# Fitting a nanobody to an acidic helix: a DUF86 case study

The target is a DUF86 domain-containing protein from Coriobacteriia, and the binder is a nanobody of 112 residues. Both are numbered sequentially along the chains shown here, so antibody numbering schemes do not apply.

Target: MKQVERDSRIITRMLEDIETLQERVAHFNLTAQSFADDRSFEGEIAFDATMNPLYRIVEDARHFSDEVTESMPEIPWHNIRGFRNIVAHGYWEIDRDAAWLIISDDIPVLAEALKSYRDERLEQ

Starting design: EVQLVESGGGLVQAGGSLRLSCVASGIDISTNARAWYRQPPGNERDWVATIFNIGTSYADSVKGRFTVSRDNAKNTLYLQMNSLEPEDTATYYCWDGKLDIWGQGTLVTVSS

Predicted starting complex, target first:
Amino acid sequence: MKQVERDSRIITRMLEDIETLQERVAHFNLTAQSFADDRSFEGEIAFDATMNPLYRIVEDARHFSDEVTESMPEIPWHNIRGFRNIVAHGYWEIDRDAAWLIISDDIPVLAEALKSYRDERLEQ
Amino acid sequence: EVQLVESGGGLVQAGGSLRLSCVASGIDISTNARAWYRQPPGNERDWVATIFNIGTSYADSVKGRFTVSRDNAKNTLYLQMNSLEPEDTATYYCWDGKLDIWGQGTLVTVSS
Repeated sequence: MKQVERDSRIITRMLEDIETLQERVAHFNLTAQSFADDRSFEGEIAFDATMNPLYRIVEDARHFSDEVTESMPEIPWHNIRGFRNIVAHGYWEIDRDAAWLIISDDIPVLAEALKSYRDERLEQ
Repeated sequence: EVQLVESGGGLVQAGGSLRLSCVASGIDISTNARAWYRQPPGNERDWVATIFNIGTSYADSVKGRFTVSRDNAKNTLYLQMNSLEPEDTATYYCWDGKLDIWGQGTLVTVSS
């Protein structure tokens, strides 16, 4: 009961942060090129605004119970959890091309997995 | 409309190898195939392997024997299957992960 309530709150927060991330990508009209290469004042603002929700998403993934992660074995949880450490240790050295692919290509898949888990397991 | 087509299945003896391919095609190809599943005869579809940009994941039963990879320029997902066992006999499907799109499957039969 308490475990399920905590997992539910974390999943809800992650989905909200994913929505925020996607809204900011759209708001700034970000592309692979601009995300990686636009180092102007405005480009760096957009980069930071996008990385902040990404960091929160990967941080929250560390706090799930094993029931959540074991029910979605197709999600590479080890790598998601490890990414938080990469950001913390090497923010200035992060590979922006790789981060863009995570944001634009991996995150939507994670969102669908989280929505499916919520709908099938938590809203019983 | 996005389509996924698997190929490379066949009959192989235990201990052998096969390489499966899954080609994604369609007008909006931003969605790429991401995962392999398999359905053994008379059983439910089981997850096998997934590739994300952030990392890969494998079912315990295939770790060390199977390798998933992707060529984004060709919109092709691969599954290299080594040290095949009779229990690997199944129809193998690729899956896009986002639009819930599946291929038609390719049959792998591993004989002892």

Structures and outcomes alike are computed here, and experiments could tell a different story.

## How the starting design sits

The nanobody is modelled against two neighbouring parts of the target: a loop running through P73, E74, I75 and P76, and helical surface that includes N79, I80, F83, L101, I102, D105, D106 and V109. The second CDR does much of the work. The binder's F52 lies against the target's I75, P76, D106 and V109, while its I54 fills a largely greasy site made by N79, I80, F83 and I102. Between them, N53 hydrogen-bonds around L101, D105 and D106.

At either side, T50 and S57 reach the loop, with side-chain hydrogen bonds to the backbone of E74 and P73 respectively. From CDR1, R34 forms salt bridges with the target's D105 and D106, and framework residue R70 forms another with D105. In CDR3, K98 rests on P108, and G97 only grazes the helix. This design is the first reference.

## The loop-facing edge of CDR2

The first candidate carried S57N, a replacement near the end of CDR2. Its predicted effect was negative, so the reference stayed in place. N57 kept what S57 had: a hydrogen bond to the backbone of the target's P73 and contact with P76. The losses were elsewhere, in T50's hydrogen bond to the backbone of E74 and R70's salt bridge with D105. Asparagine is larger than serine, which may have disturbed the fit, but the local contacts do not show how.

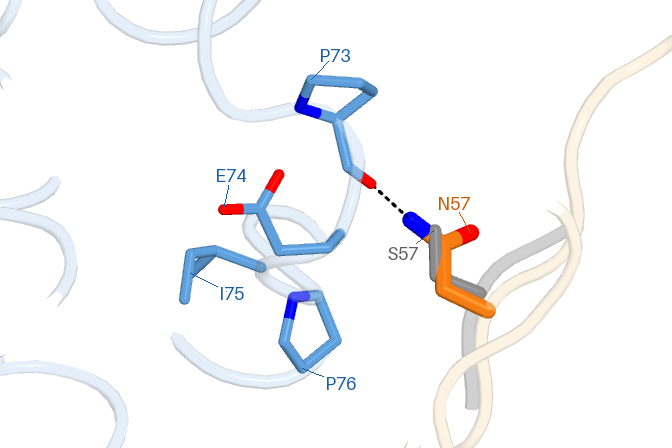
S57N beside the target's P73, E74, I75 and P76, with the old side chain in gray, the new one in orange and the target's residues in blue. Here and below, any dashes link polar atoms that lie close in one sampled model; a bond that most other predictions lack is treated as absent in the text.

The next candidate combined N32S in CDR1 with G55Y and S57N in CDR2. The modelled interaction became much weaker, and the reference was kept. N32 had no steady contact to lose, G55 only grazed the target's P76 and N79, and S57 held the loop as before. With all three replaced, the model found no dependable placement for the binder. S57N alone had cost less, so the extra damage probably involves the other replacements, perhaps the bulk of tyrosine where glycine had been. The trial cannot separate them.

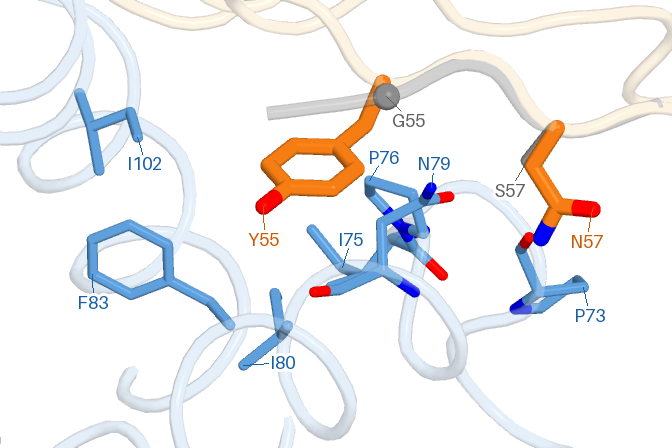
S57N and G55Y laid onto the earlier design's pose, near the target's P73, P76, N79, I80 and F83.

## Across the three CDRs

One candidate then touched every CDR: S30L in CDR1, F52L in CDR2 and G97V in CDR3. Its predicted effect was negative, and it was not carried forward. V97 gained a firmer contact with the target's V109, and L30 still only grazed D105. L52, however, no longer touched I75, while R34 lost its hydrogen bond to the backbone of D105 and its salt bridge with D106. R70's salt bridge with D105 went too. Leucine lacks phenylalanine's flat aromatic ring, which may explain the thinner contact at position 52, though not the whole result.

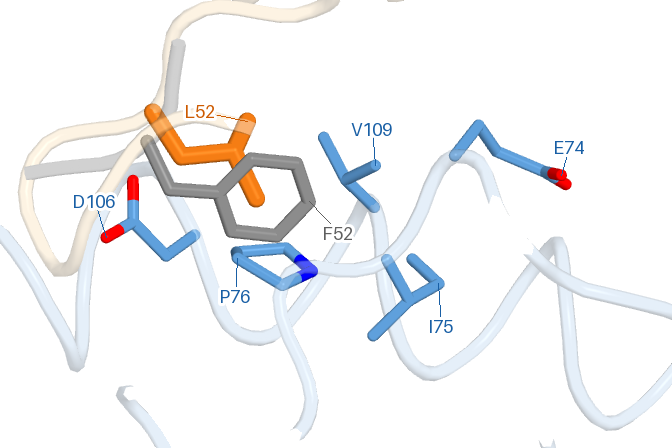
F52L beside the target's E74, I75, P76, D106 and V109.

Another three-part candidate paired R34L in CDR1 with I54T and T56Y in CDR2. The model predicted a far weaker interaction, leaving the reference unchanged. R34 had been bound to the acidic pair D105 and D106, I54 had filled the site around F83, and T56 had only skimmed P76 and N79. None of the new side chains could be placed reliably. Leucine carries no charge to pair with the two aspartates, a likely part of the problem, but the shares of I54T and T56Y remain unknown.

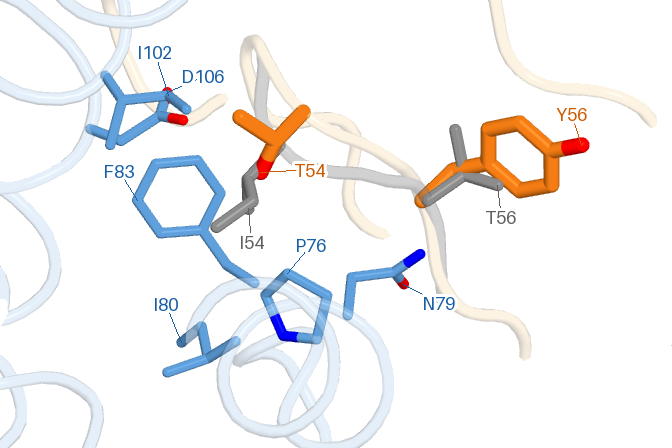
I54T and T56Y laid onto the earlier design's pose, near the target's P76, N79, I80, F83, I102 and D106.

N32H in CDR1 came next, together with T50E and I54G in CDR2. Here the predicted effect was strongly negative, and the candidate was set aside. H32 replaced a residue with no steady contact. T50 had bonded to the backbone of the target's E74, and I54 had filled its greasy site; the modelled pose was lost with all three changed. Glycine has no side chain to fill that site, and glutamate puts a negative charge near E74. Either could have hurt, but nothing here isolates them.

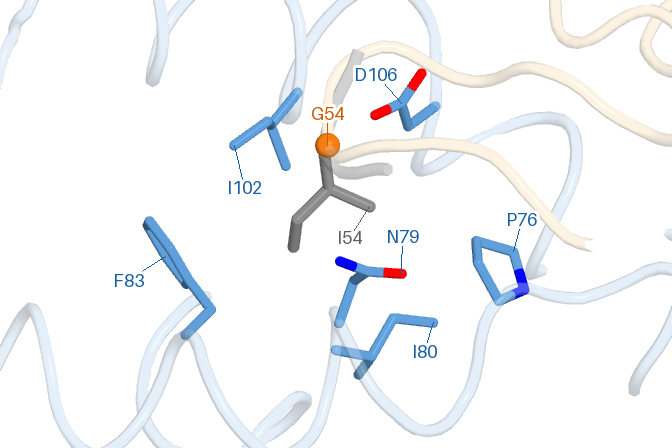
I54G laid onto the earlier design's pose, near the target's P76, N79, I80, F83, I102 and D106.

## Single replacements at 52, 57 and 34

F52V changed only the CDR2 residue lying across the target's I75, P76, D106 and V109. The modelled interaction weakened greatly, and F52 stayed in the reference. No trustworthy pose remained for V52. Because this was a lone replacement, the result does belong to position 52: valine is much smaller and not aromatic, so it probably covers too little of that surface.

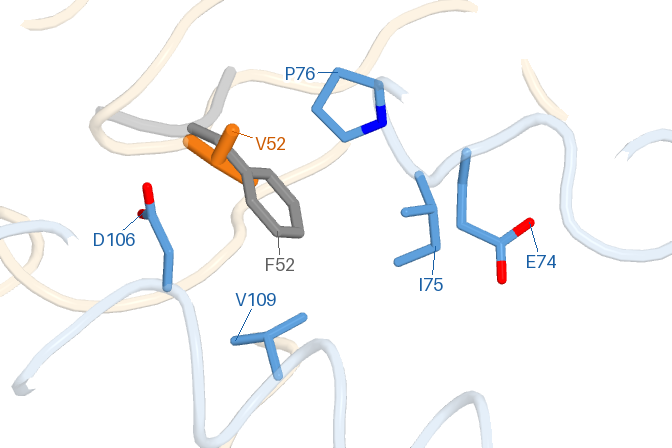
F52V laid onto the earlier design's pose, near the target's E74, I75, P76, D106 and V109.

S57R returned to the edge of CDR2 with a long, charged side chain. It was predicted to be far worse than the reference, which therefore kept its serine. S57 had bonded to the backbone of the target's P73 and rested on P76; with arginine there, the pose could not be settled. Size is the simplest suspect, since asparagine, a smaller step up from serine, had done less harm.

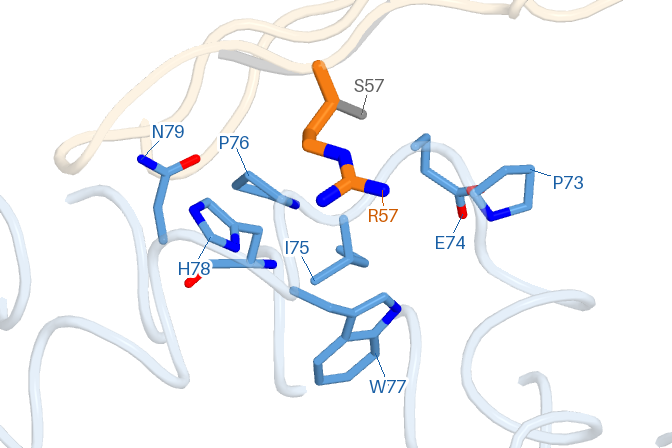
S57R laid onto the earlier design's pose, near the target's P73, E74, I75, P76, W77, H78 and N79.

R34N tested the CDR1 arginine by itself. Once more the predicted effect was strongly negative, and the reference did not move. R34 had made salt bridges with the target's D105 and D106, a hydrogen bond to the backbone of D105 and contact with V109. Asparagine is polar but uncharged, so it cannot replace those salt bridges, and the model no longer found a reliable placement.

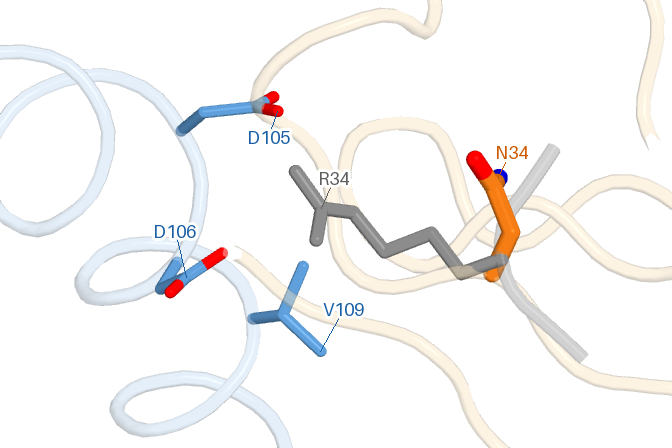
R34N laid onto the earlier design's pose, near the target's D105, D106 and V109.

A further candidate joined N32T in CDR1 to F52Y and T56M in CDR2. Its modelled interaction was much weaker, and nothing from it was kept. F52 had the broad contact already described, while N32 and T56 contributed little. Tyrosine keeps the aromatic ring and adds a polar hydroxyl, yet the pose still fell apart. With three replacements made together, the contacts do not reveal which one was responsible.

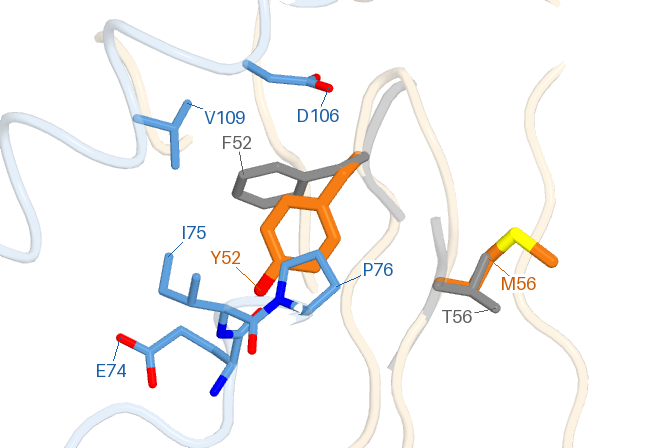
F52Y and T56M laid onto the earlier design's pose, near the target's E74, I75, P76, D106 and V109.

## CDR3 against V109

G97I put a greasy side chain on the CDR3 residue that had only grazed the target's V109 and E112. The predicted effect was positive, and this candidate became the new reference. I97 now rested firmly on V109, plausibly because isoleucine offers a nonpolar surface that glycine lacks. The polar contacts rearranged as well. R34 lost its salt bridges with D105 and D106 and its bond to the backbone of D105, while K98 gained a salt bridge with D105. T31 also picked up a hydrogen bond to D105 and contact with L101.

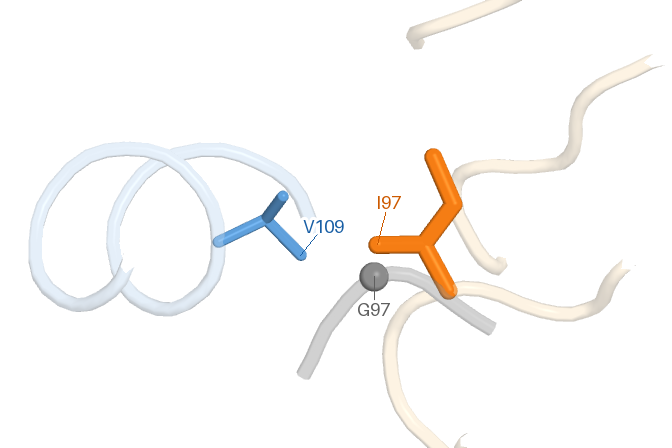
G97I beside the target's V109.

## CDR2 on the new reference

With I97 in place, the next candidate brought N53P, I54L and G55Y, three neighbours in CDR2. The modelled interaction became far weaker, so the G97I design remained the reference. N53 had bonded to the target's D106 through both backbone and side chain, as well as to the backbone of L101. I54 had filled the site around F83. Proline has no polar side chain with which to replace asparagine's bonds, but I54L and G55Y may also have contributed to the loss of a dependable pose.

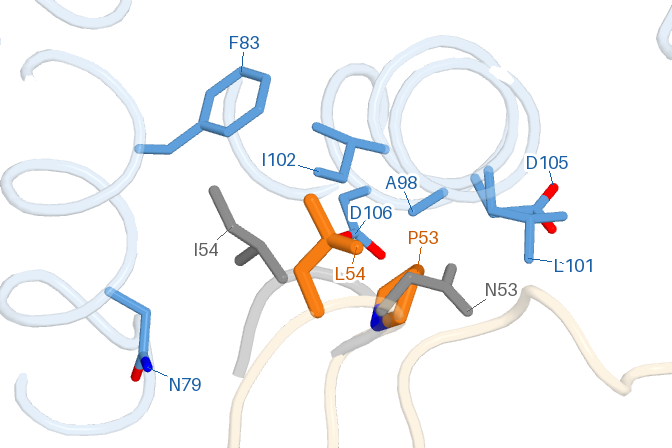
N53P and I54L laid onto the earlier design's pose, near the target's N79, F83, L101, I102, D105 and D106.

T50P altered a single residue at the start of CDR2. Its predicted effect was strongly negative, and the reference kept T50. That threonine had used its side chain to bond to the backbone of the target's E74. Proline cannot make such a side-chain bond, which probably contributed to the failure to find a firm placement.

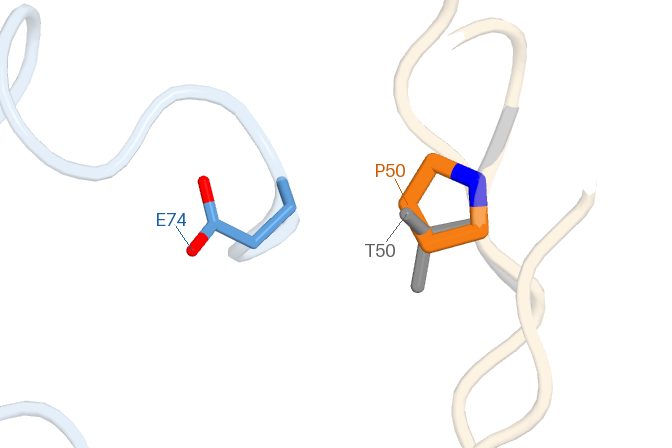
T50P laid onto the earlier design's pose, near the target's E74.

S57F placed a large aromatic ring at the edge of CDR2. The model judged it far worse than the reference, and it was dropped. This time the binder still had a modelled position. F57 rested on the target's P76 but lost S57's hydrogen bond to the backbone of I75 and its contact with E74, while A33 gained contact with V109. A bulky nonpolar ring cannot supply the missing bond, a likely but perhaps incomplete explanation for so large a drop.

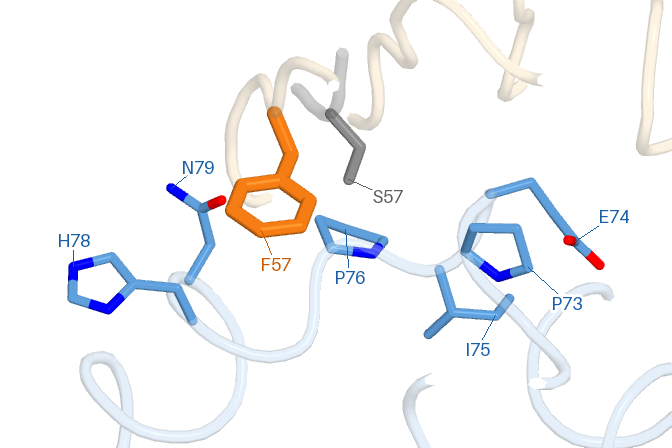
S57F beside the target's P73, E74, I75, P76, H78 and N79.

## CDR1 and the broad face of CDR2

N32H now appeared alone in CDR1. The predicted effect was positive, and H32 joined I97 in the reference. Both the old asparagine and the new histidine only brushed the target's D105, and no other contact change was seen. The contacts therefore leave the gain unexplained.

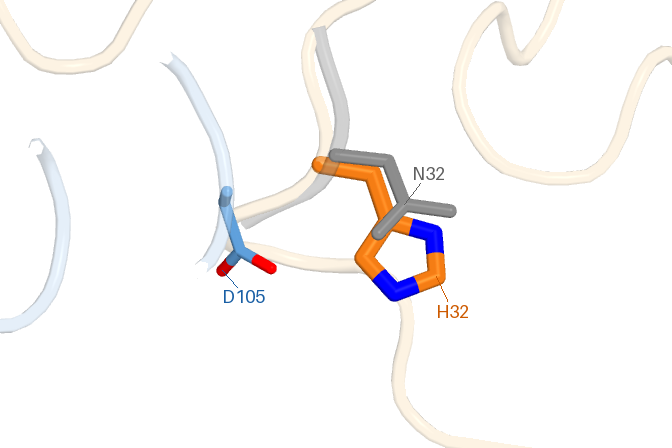
N32H beside the target's D105.

R34M in CDR1 was then combined with F52W and S57N in CDR2. The modelled interaction grew stronger, and all three replacements entered the reference. R34 had already been without steady target contact since G97I, and M34 had none either. W52 kept F52's contacts and added L110, E74 and a hydrogen bond to the backbone of E74. Y37 also bonded to E74, T50 packed against it, and T31 met D105.

There were losses too: N57 no longer held the loop, and T56 gave up its backbone bond to N79. Tryptophan's larger aromatic surface probably helped, but the trial does not isolate it.

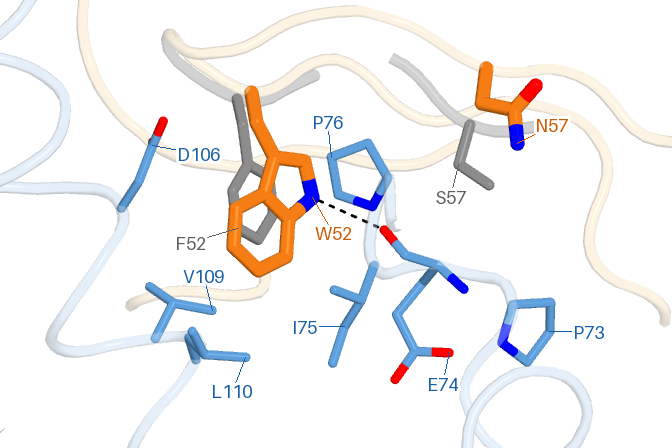
F52W and S57N beside the target's P73, E74, I75, P76, D106, V109 and L110.

## The charged and polar centre

K98I replaced the CDR3 lysine that paired with the target's D105 and lay against V109. It was predicted to bind much more weakly, so K98 was retained. Isoleucine can offer greasy contact but no positive charge for D105, a probable reason the model lost its confident placement.

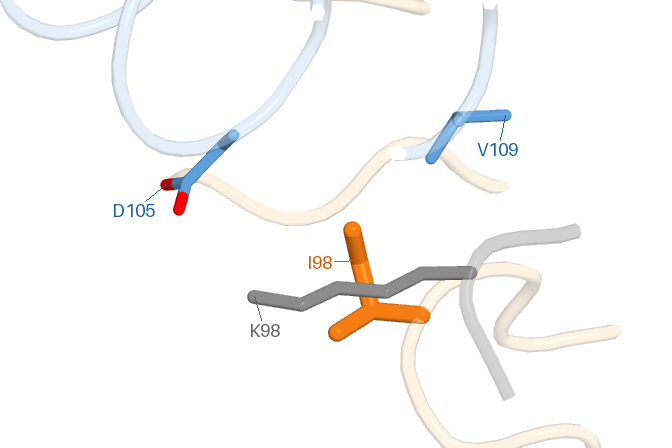
K98I beside the target's D105 and V109.

N53F exchanged a polar CDR2 residue for an aromatic one. The predicted effect was negative, though the pose survived, and the reference kept N53. F53 contacted the target's A98, L101 and I102 and retained the backbone bond to D106, but its side chain could not replace asparagine's bond to that aspartate. Elsewhere, N57 regained a bond to the backbone of P73, while W52 and Y37 lost their bonds to E74 and T31 lost contact with D105. The greasy gains apparently did not repay the polar losses.

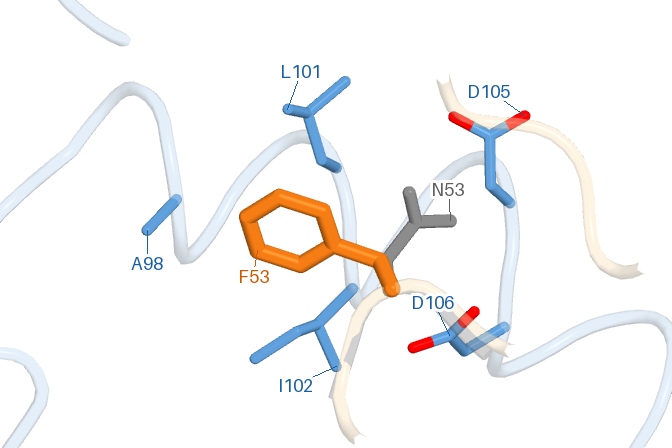
N53F beside the target's A98, L101, I102, D105 and D106.

## The best design

The overall best was the reference carrying G97I, N32H, R34M, F52W and S57N. It was predicted to be far better than the starting design, with a confidently modelled interface.

Best design: EVQLVESGGGLVQAGGSLRLSCVASGIDISTHAMAWYRQPPGNERDWVATIWNIGTNYADSVKGRFTVSRDNAKNTLYLQMNSLEPEDTATYYCWDIKLDIWGQGTLVTVSS

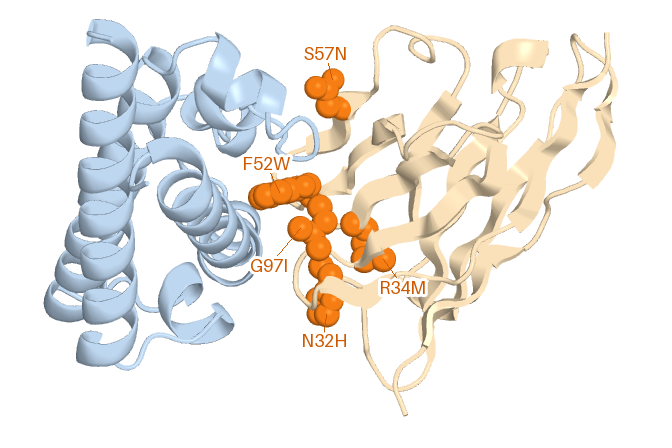
The whole complex of the best design, with the target in pale blue, the binder in pale orange and the side chains that differ from the start as orange spheres.

## What this target wants from a binder

The predictions favor a broad aromatic side chain at position 52, lying across the target's I75, P76, D106 and V109. Tryptophan served in the best design, while valine alone was much worse. Leucine and tyrosine both appeared in failed combinations, so their own effects are less certain.

Next to it, I54 fills the site formed by N79, I80, F83 and I102. Keeping isoleucine is the cautious choice, although threonine, glycine and leucine were tried only alongside other replacements. N53 should stay polar to bond with D106: phenylalanine alone was worse, and proline failed in company. T50 is best kept for its bond to the backbone of E74. Proline alone was much worse there, and glutamate, tried only in a group, would add negative charge near an acidic residue.

In CDR3, the predictions favor isoleucine at 97 against V109 and a positively charged lysine at 98 for D105. Position 34 depends on context. Arginine mattered when it paired with D105 and D106, but methionine was tolerated within a successful group once that pairing had gone. Histidine at 32 was favored by itself in the later background, for reasons the contacts do not show.

At 57, large side chains look risky, as arginine and phenylalanine were both much worse. Asparagine was unfavorable alone at the start but acceptable within the later winning group. Positions 55 and 56 changed only in failed combinations, so they offer no separate rule. Overall, the predictions favor nonpolar surface over the greasy patches, positive or polar groups facing D105 and D106, and caution with bulk at the loop-facing edge.